Q: What chemical problem does this site on the Arabidopsis NYN domain-containing protein pose?

A: Its largely helical surface mixes nonpolar and aromatic side chains with charges of both signs. A binder has to cover the greasy parts without burying charges that lack a partner. All structures and outcomes here are computed predictions, and no binding has been measured.

Q: The target sequence is: MTGDVKEGKISVLWDLTDFPVPEGRSIRAIVGSVLARKGYTGEISIKAYGETTNPYPPEDGFTFVHNSDKYWRLNRILVDICLWSLDSPAPYEGPATLMVVAKNIEERSEFVAVIQNLKASGYNTIFVVPDGYSPYGVPIPKVNLAWYWKSLLEGGEPIPDLELQGILLRVKQHETNVF

The starting 70-residue minibinder is: MKEQANELIREYREIADKIADASSKYSDEEIREIIFSILYNLLNQLKSRGLISDEHYEHYKNLLDSIAKA

Co-folded model of the target and the binder:
């Protein structure tokens, strides 16, 4: 077994317009608790994206990107993932973890390709499933871990592995045997 | 050498930030083209300056190629 992937640095990319943080809570507090419980002890850096100005005080390892256009925030997230992968060459310099908290990632083929290729290349990848997700809709990217949004907010457990695999299989056509 | 690579990546990140801010009028396809141009240029700069090994270069080139096809 190579170096423990759970000790590597963690990058969190969070669209606050898609997934608003409750008043009095912080992104770091929410992700820190659930990730630590799963053994992810590496340094966490956060980049948040939103329609309004940054509501948080300055913090090391935290960057805020203001943009009111949803498509521009998605494009910026794509750029940030690619640049981050160059900064964090997991196959060669040790493990790294990417957590993406944004809606409509699964609807963009380039995002699905990035996330799945990073996972195949040895990066640890984490996704958040929004409330109201339909397993008959657009497939969820193949990732290592995922949380339902409500579970993440409550500090709960990730989607169990067997359930996660079932969600991926249920959105793929090979499970549909309708005459 | 690592510090030189990080400085170059930071410079390209700043370019990407400016393009994202200025490109609100462009289509998703145009933004993707600009993004890939920036990333390929950065990767080639890292290689030409000896700041990335041939093995790392091929790995990231394959990643970018797979994204471009999607």
């Amino acid at each position: 077994m190579t170096g423990d992937v759970k000790e590597g640095k963690i990058s969190v990319l969070w669209d606050l317009t898609d997934f608003p943080v409750p008043e009095g809570r912080s992104i770091r507090a929410i992700v820190g608790s659930v990730l630590a419980r799963k053994g992810y002890t590496g340094e966490i850096s956060i980049k948040a994206y939103g329609e309004t100005t940054n509501p948080y005080p300055p913090e090391d390892g935290f960057t805020f990107v203001h943009n009111s256009d949803k498509y521009w925030r998605l494009n910026r997230i794509l750029v940030d993932i690619c640049l981050w992968s160059l900064d964090s060459p997991a196959p060669y310099e040790g493990p790294a973890t990417l957590m993406v908290v944004a809606k409509n990632i699964e609807e963009r083929s380039e995002f699905v390709a990035v996330i799945q290729n990073l996972k195949a290349s040895g990066y640890n990848t984490i996704f958040v499933v929004p409330d109201g997700y339909s397993p008959y809709g657009v497939p969820i990217p193949k990732v290592n871990l995922a949380w339902y949004w409500k579970s993440l907010l409550e500090g709960g457990e990730p989607i169990p592995d067997l359930e996660l695999q079932g969600i991926l299989l249920r959105v793929k056509q090979h499970e549909t045997n309708v005459f | 050498m690592k510090e030189q690579a990080n400085e170059l990546i930071r410079e390209y990140r700043e370019i990407a930030d400016k393009i994202a801010d200025a490109s609100s009028k462009y289509s998703d396809e145009e933004i993707r083209e600009i993004i890939f141009s920036i990333l390929y240029n950065l990767l080639n700069q890292l290689k030409s300056r000896g700041l990335i090994s041939d093995e790392h270069y091929e790995h990231y080139k394959n990643l970018l190629d797979s994204i471009a096809k999607a």

What does the substitution I9F do, in the binder's first helix?

A: The mutant ranks about the same as the start. Neither has a reliably predicted placement on the target, so the larger, aromatic side chain cannot be assigned any contacts.

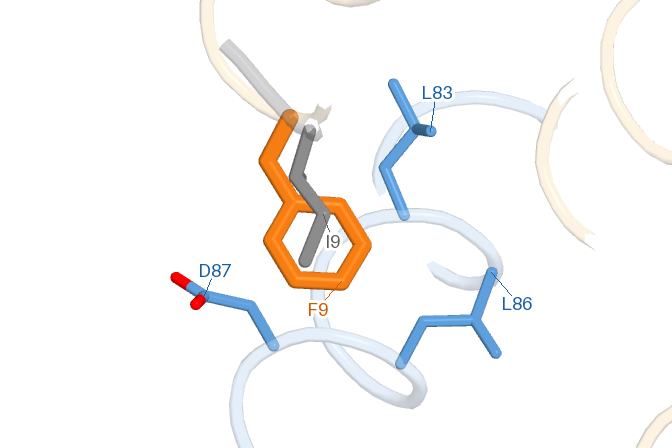
I9F near target Leu83, Leu86 and Asp87, with the old side chain gray, the new one orange and target residues blue. Each close-up shows one of several predicted models, with close polar atoms joined by dashes; the discussion ignores those that don't recur across predictions.

Q: And D28P, in the second helix?

A: The ranking holds level. Proline removes a negative charge and restricts the backbone, but the docking remains uncertain.

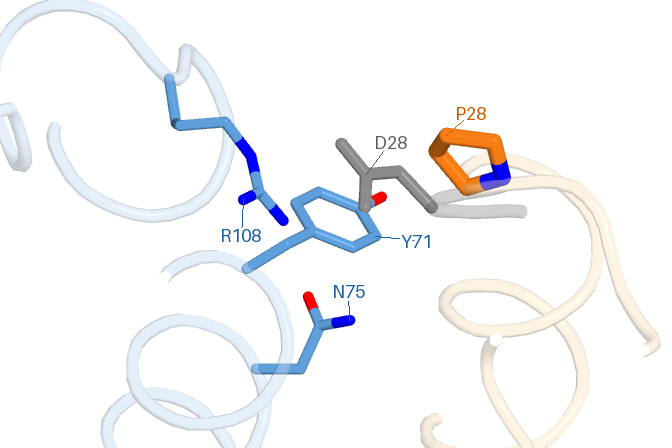
D28P with target Tyr71, Asn75 and Arg108.

Q: What about L63I, in the third helix?

A: It makes no real difference. Isoleucine keeps leucine's size while branching closer to the backbone, and the binder still has no settled position.

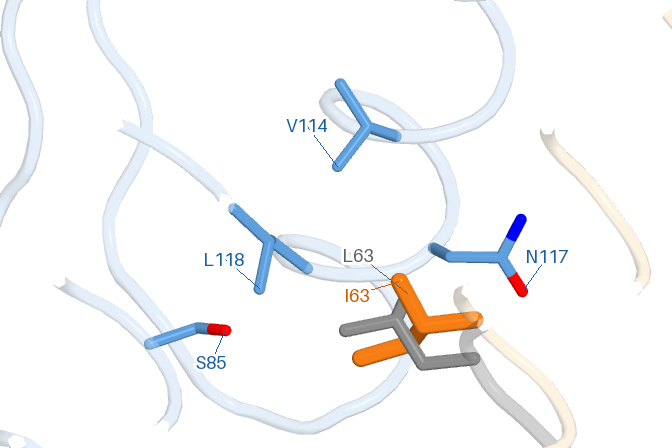
L63I with target Ser85, Val114, Asn117 and Leu118.

Q: How does K25A fare, in the first helix?

A: It ranks alongside the start. A long, positive side chain becomes a methyl group, which makes no consistent contact with the target.

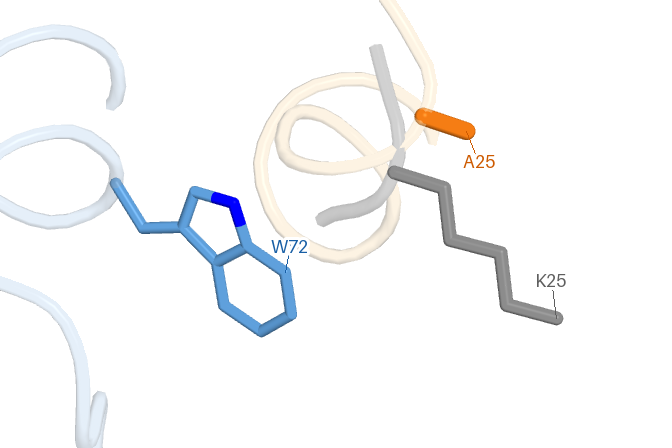
K25A with target Trp72.

Q: What happens with I67M, in the third helix?

A: This mutant ranks worse. Methionine is more flexible than isoleucine, but neither version docks convincingly, so contacts cannot explain the drop.

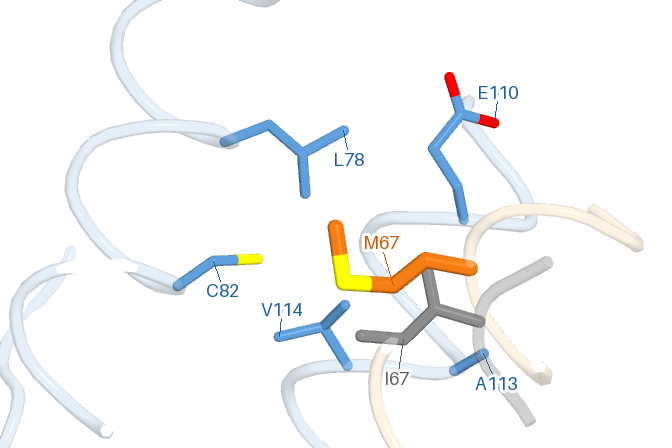
I67M with target Cys82, Glu110, Ala113 and Val114.

Q: And D28N?

A: The rank is essentially unchanged. Asparagine keeps aspartate's shape without its charge and, like proline here, leaves the placement unresolved.

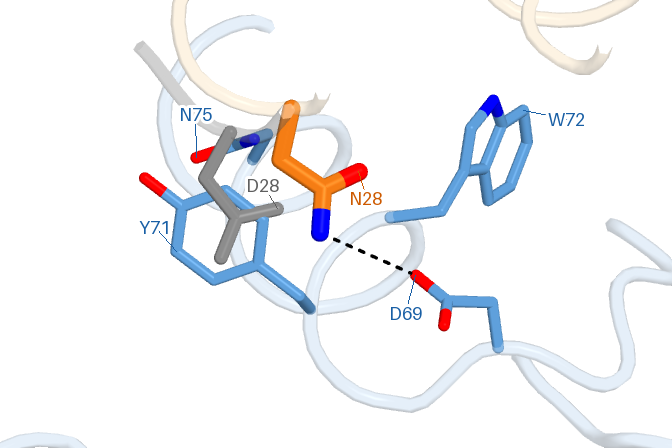
D28N with target Asp69, Tyr71, Trp72 and Asn75, the old binder overlaid on the new pose.

Q: What does S24G do, in the first helix?

A: It ranks worse. Glycine tends to loosen helices, which may be the cost, though there is no dependable interface to inspect for either version.

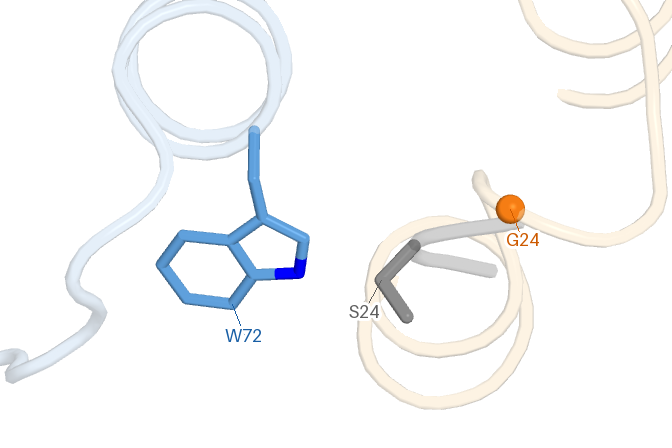
S24G with target Trp72.

Q: And L43Y, in the second helix?

A: The ranking worsens. The bulkier, more polar tyrosine might fit poorly where leucine sat, but with both placements uncertain that is only a guess.

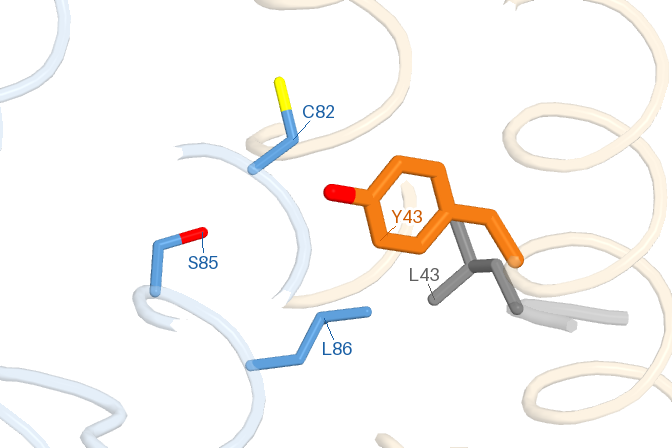
L43Y with target Cys82, Ser85 and Leu86.

Q: What about I31E, in the same helix?

A: It comes out about even. Trading a hydrophobic side chain for an acid leaves the docking undecided, and the starting design remains the current lead.

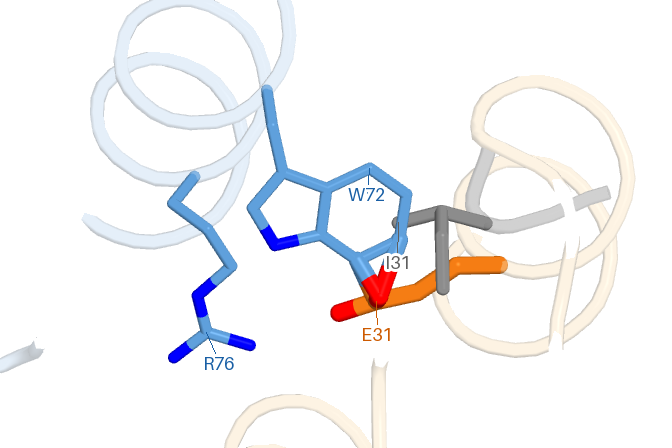
I31E with target Trp72 and Arg76, the old binder overlaid on the new pose.

Q: How does A5R fare, in the first helix?

A: It ranks better and becomes the current lead. With alanine there was no trustworthy pose. Arg5 now forms a salt bridge with target Glu93, hydrogen-bonds to the backbone of Asp87 and lies against Pro89. Its long reach and positive tip probably suit this acidic patch and help fix the binder's orientation.

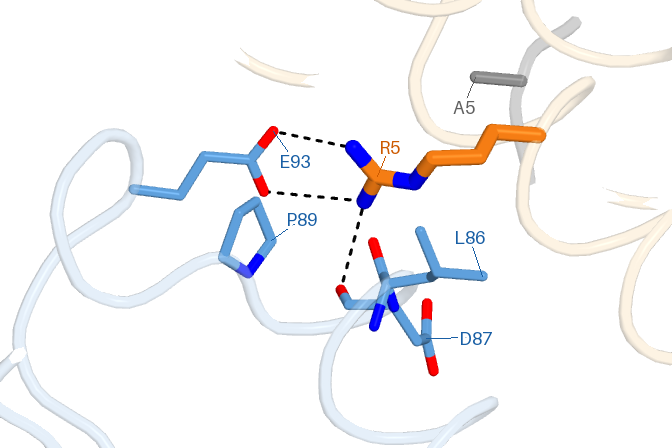
A5R with target Leu86, Asp87, Pro89 and Glu93.

Q: With Arg5 in place, what does N62S do, in the third helix?

A: The mutant ties with the current lead. Neither small polar side chain holds a lasting contact with the target, so Asn62 stays with little at stake.

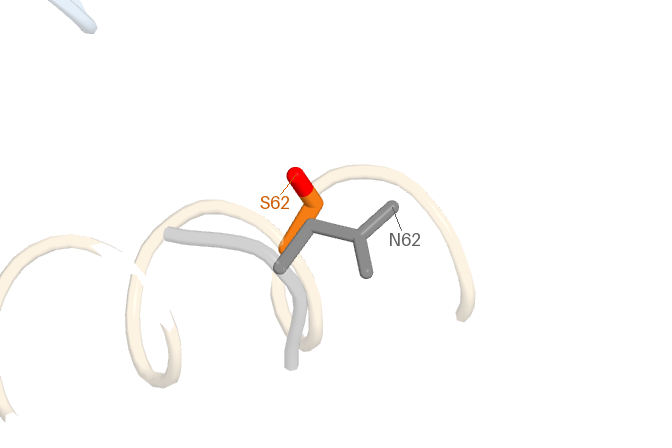
N62S, with no target residue near enough to draw.

Q: And A20L, in the first helix?

A: It ranks far better and takes over as the current lead, keeping Arg5. Alanine touches only target Trp72, whereas Leu20 also rests against Asn75 and Arg76. Leucine plausibly fills space beside the tryptophan ring and the arginine's hydrocarbon stem that a methyl group leaves open.

Other contacts shift too. Binder Asp17 and Arg13 now press against target Arg76, although Arg13 brings a like charge close. Binder Arg32 loses its salt bridge to Glu110, and binder Tyr60 loses hydrogen bonds to target Tyr123 and the Ser85 backbone. The new packing apparently outweighs these costs.

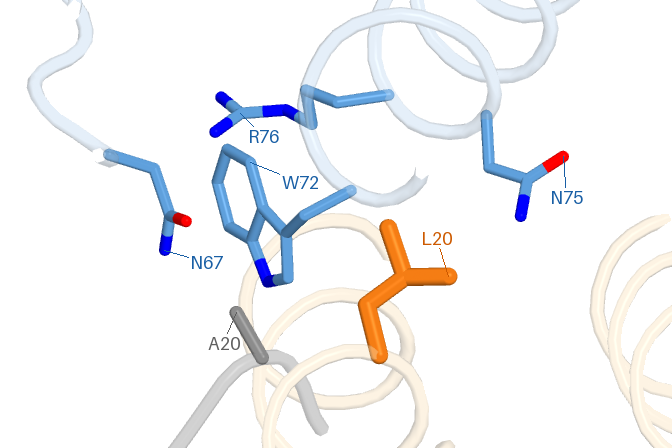
A20L with target Asn67, Trp72, Asn75 and Arg76.

Q: What about Y12H, also in the first helix?

A: That one ranks worse and is dropped. Neither ring consistently reaches the target, so interface contacts do not account for it. Tyrosine may support the binder's own fold better.

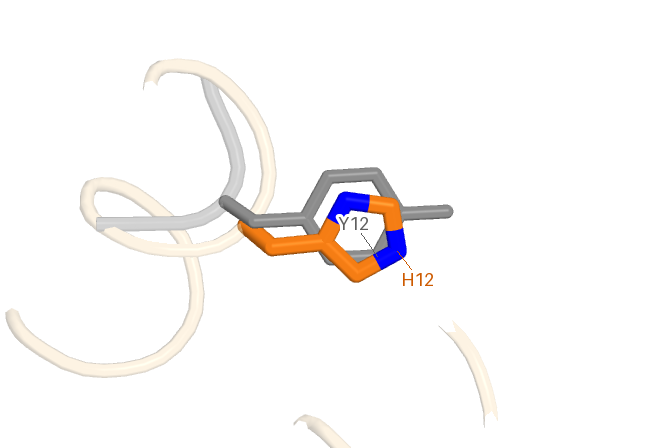
Y12H, with no target residue near enough to draw.

Q: What does L63F do?

A: The ranking is better, and Phe63 joins Arg5 and Leu20 in the current lead. Leucine sits against target Asn117 and Leu118; phenylalanine keeps those partners and adds Val114. The broader ring probably covers this largely nonpolar patch more fully. The gain comes even though binder Arg5 gives up its hydrogen bond to the Asp87 backbone.

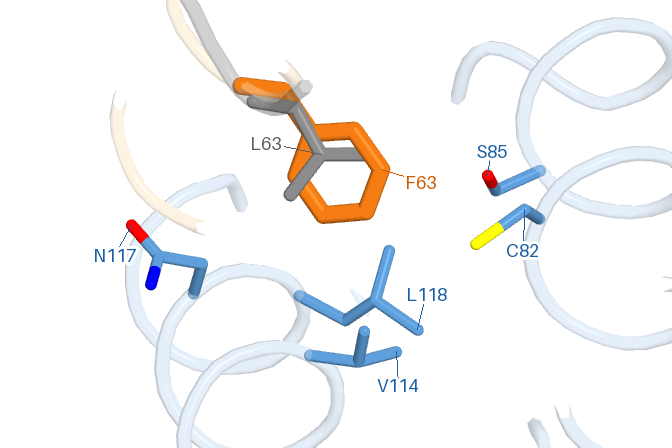
L63F with target Cys82, Ser85, Val114, Asn117 and Leu118.

Q: And R32K, in the second helix?

A: It ranks about level, so Arg32 stays. In the current lead, the arginine again has its salt bridge to target Glu110 and packs against it, but also lies near the positive Arg108. Lysine keeps only the packing. Losing an attraction and a repulsion together may roughly cancel out.

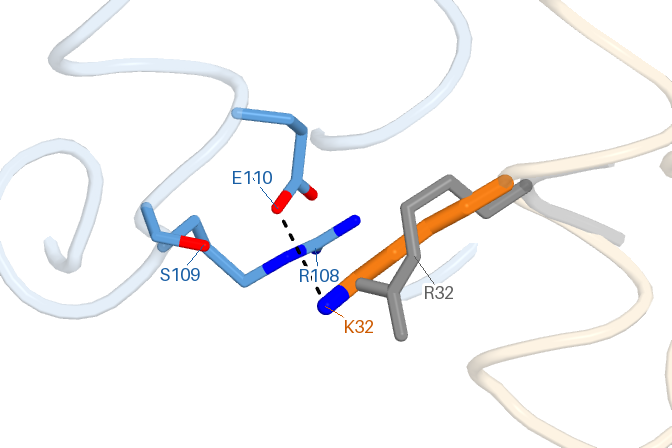
R32K with target Arg108, Ser109 and Glu110.

Q: How does F63V fare?

A: This mutant ranks far worse, and Phe63 is kept. Valine touches target Asn117 but loses the ring's contacts with Val114 and Leu118. Binder Leu46 and His56 also come off target Leu86, and binder Tyr60 moves its hydrogen bond from the backbone of Cys82 to that of Ser85. Binder Arg5 packs against Asp87 and regains its backbone hydrogen bond, without making up the loss.

Valine seems too short to span the patch, and it is also a poorer helix former. Isoleucine's earlier tie with leucine says little about this fit, since that binder had no settled pose.

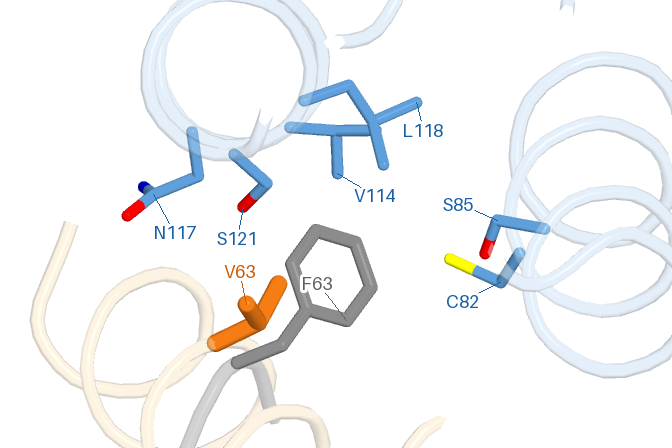
F63V with target Cys82, Val114, Asn117 and Leu118.

Q: What happens with L43A?

A: The ranking hardly moves, and the substitution is not carried forward. Leu43 only grazes target Leu86, and alanine has no persistent contact. Elsewhere, binder Arg5 recovers its hydrogen bond to the Asp87 backbone and Phe63 adds packing against Cys82. Position 43 seems to contribute little directly, although tyrosine's earlier result suggests that not every replacement is harmless.

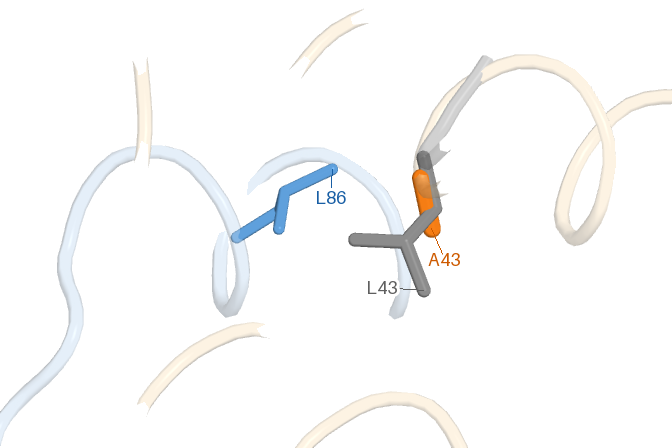
L43A with target Leu86.

Q: Which design is best overall?

A: The one combining A5R, A20L and L63F, which ranks far better than the start and has a confidently predicted interface. Its sequence is: MKEQRNELIREYREIADKILDASSKYSDEEIREIIFSILYNLLNQLKSRGLISDEHYEHYKNFLDSIAKA

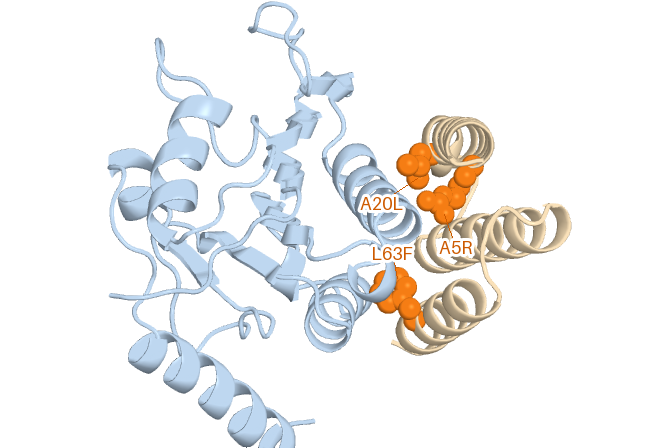
The whole final complex, with the target pale blue, the binder pale orange and side chains that differ from the start as orange spheres.

Q: What does this target want from a binder?

A: The predictions favor substantial hydrophobic side chains at separate patches: leucine at binder position 20 against target Trp72, Asn75 and Arg76, and phenylalanine at 63 against Val114, Asn117 and Leu118. They also favor a long, positive side chain at position 5, where arginine pairs with target Asp87 and Glu93 in the final design.

Around these, binder Ile9, Ala16, Ile35 and Leu39 cover target Val79, Cys82 and Leu83, while binder Leu42, Leu46, His56 and Tyr60 gather around Leu86. Binder Arg13 and Asp17 form salt bridges with target Asp80 and Arg76, respectively. These supporting contacts are modelled, but their individual worth is untested.

The predictions argue against small side chains at the main contacts, namely alanine at 5 or 20 and valine at 63, and against histidine at 12. Glycine at 24, tyrosine at 43 and methionine at 67 also look unfavorable, though that evidence comes from a binder with no reliable pose.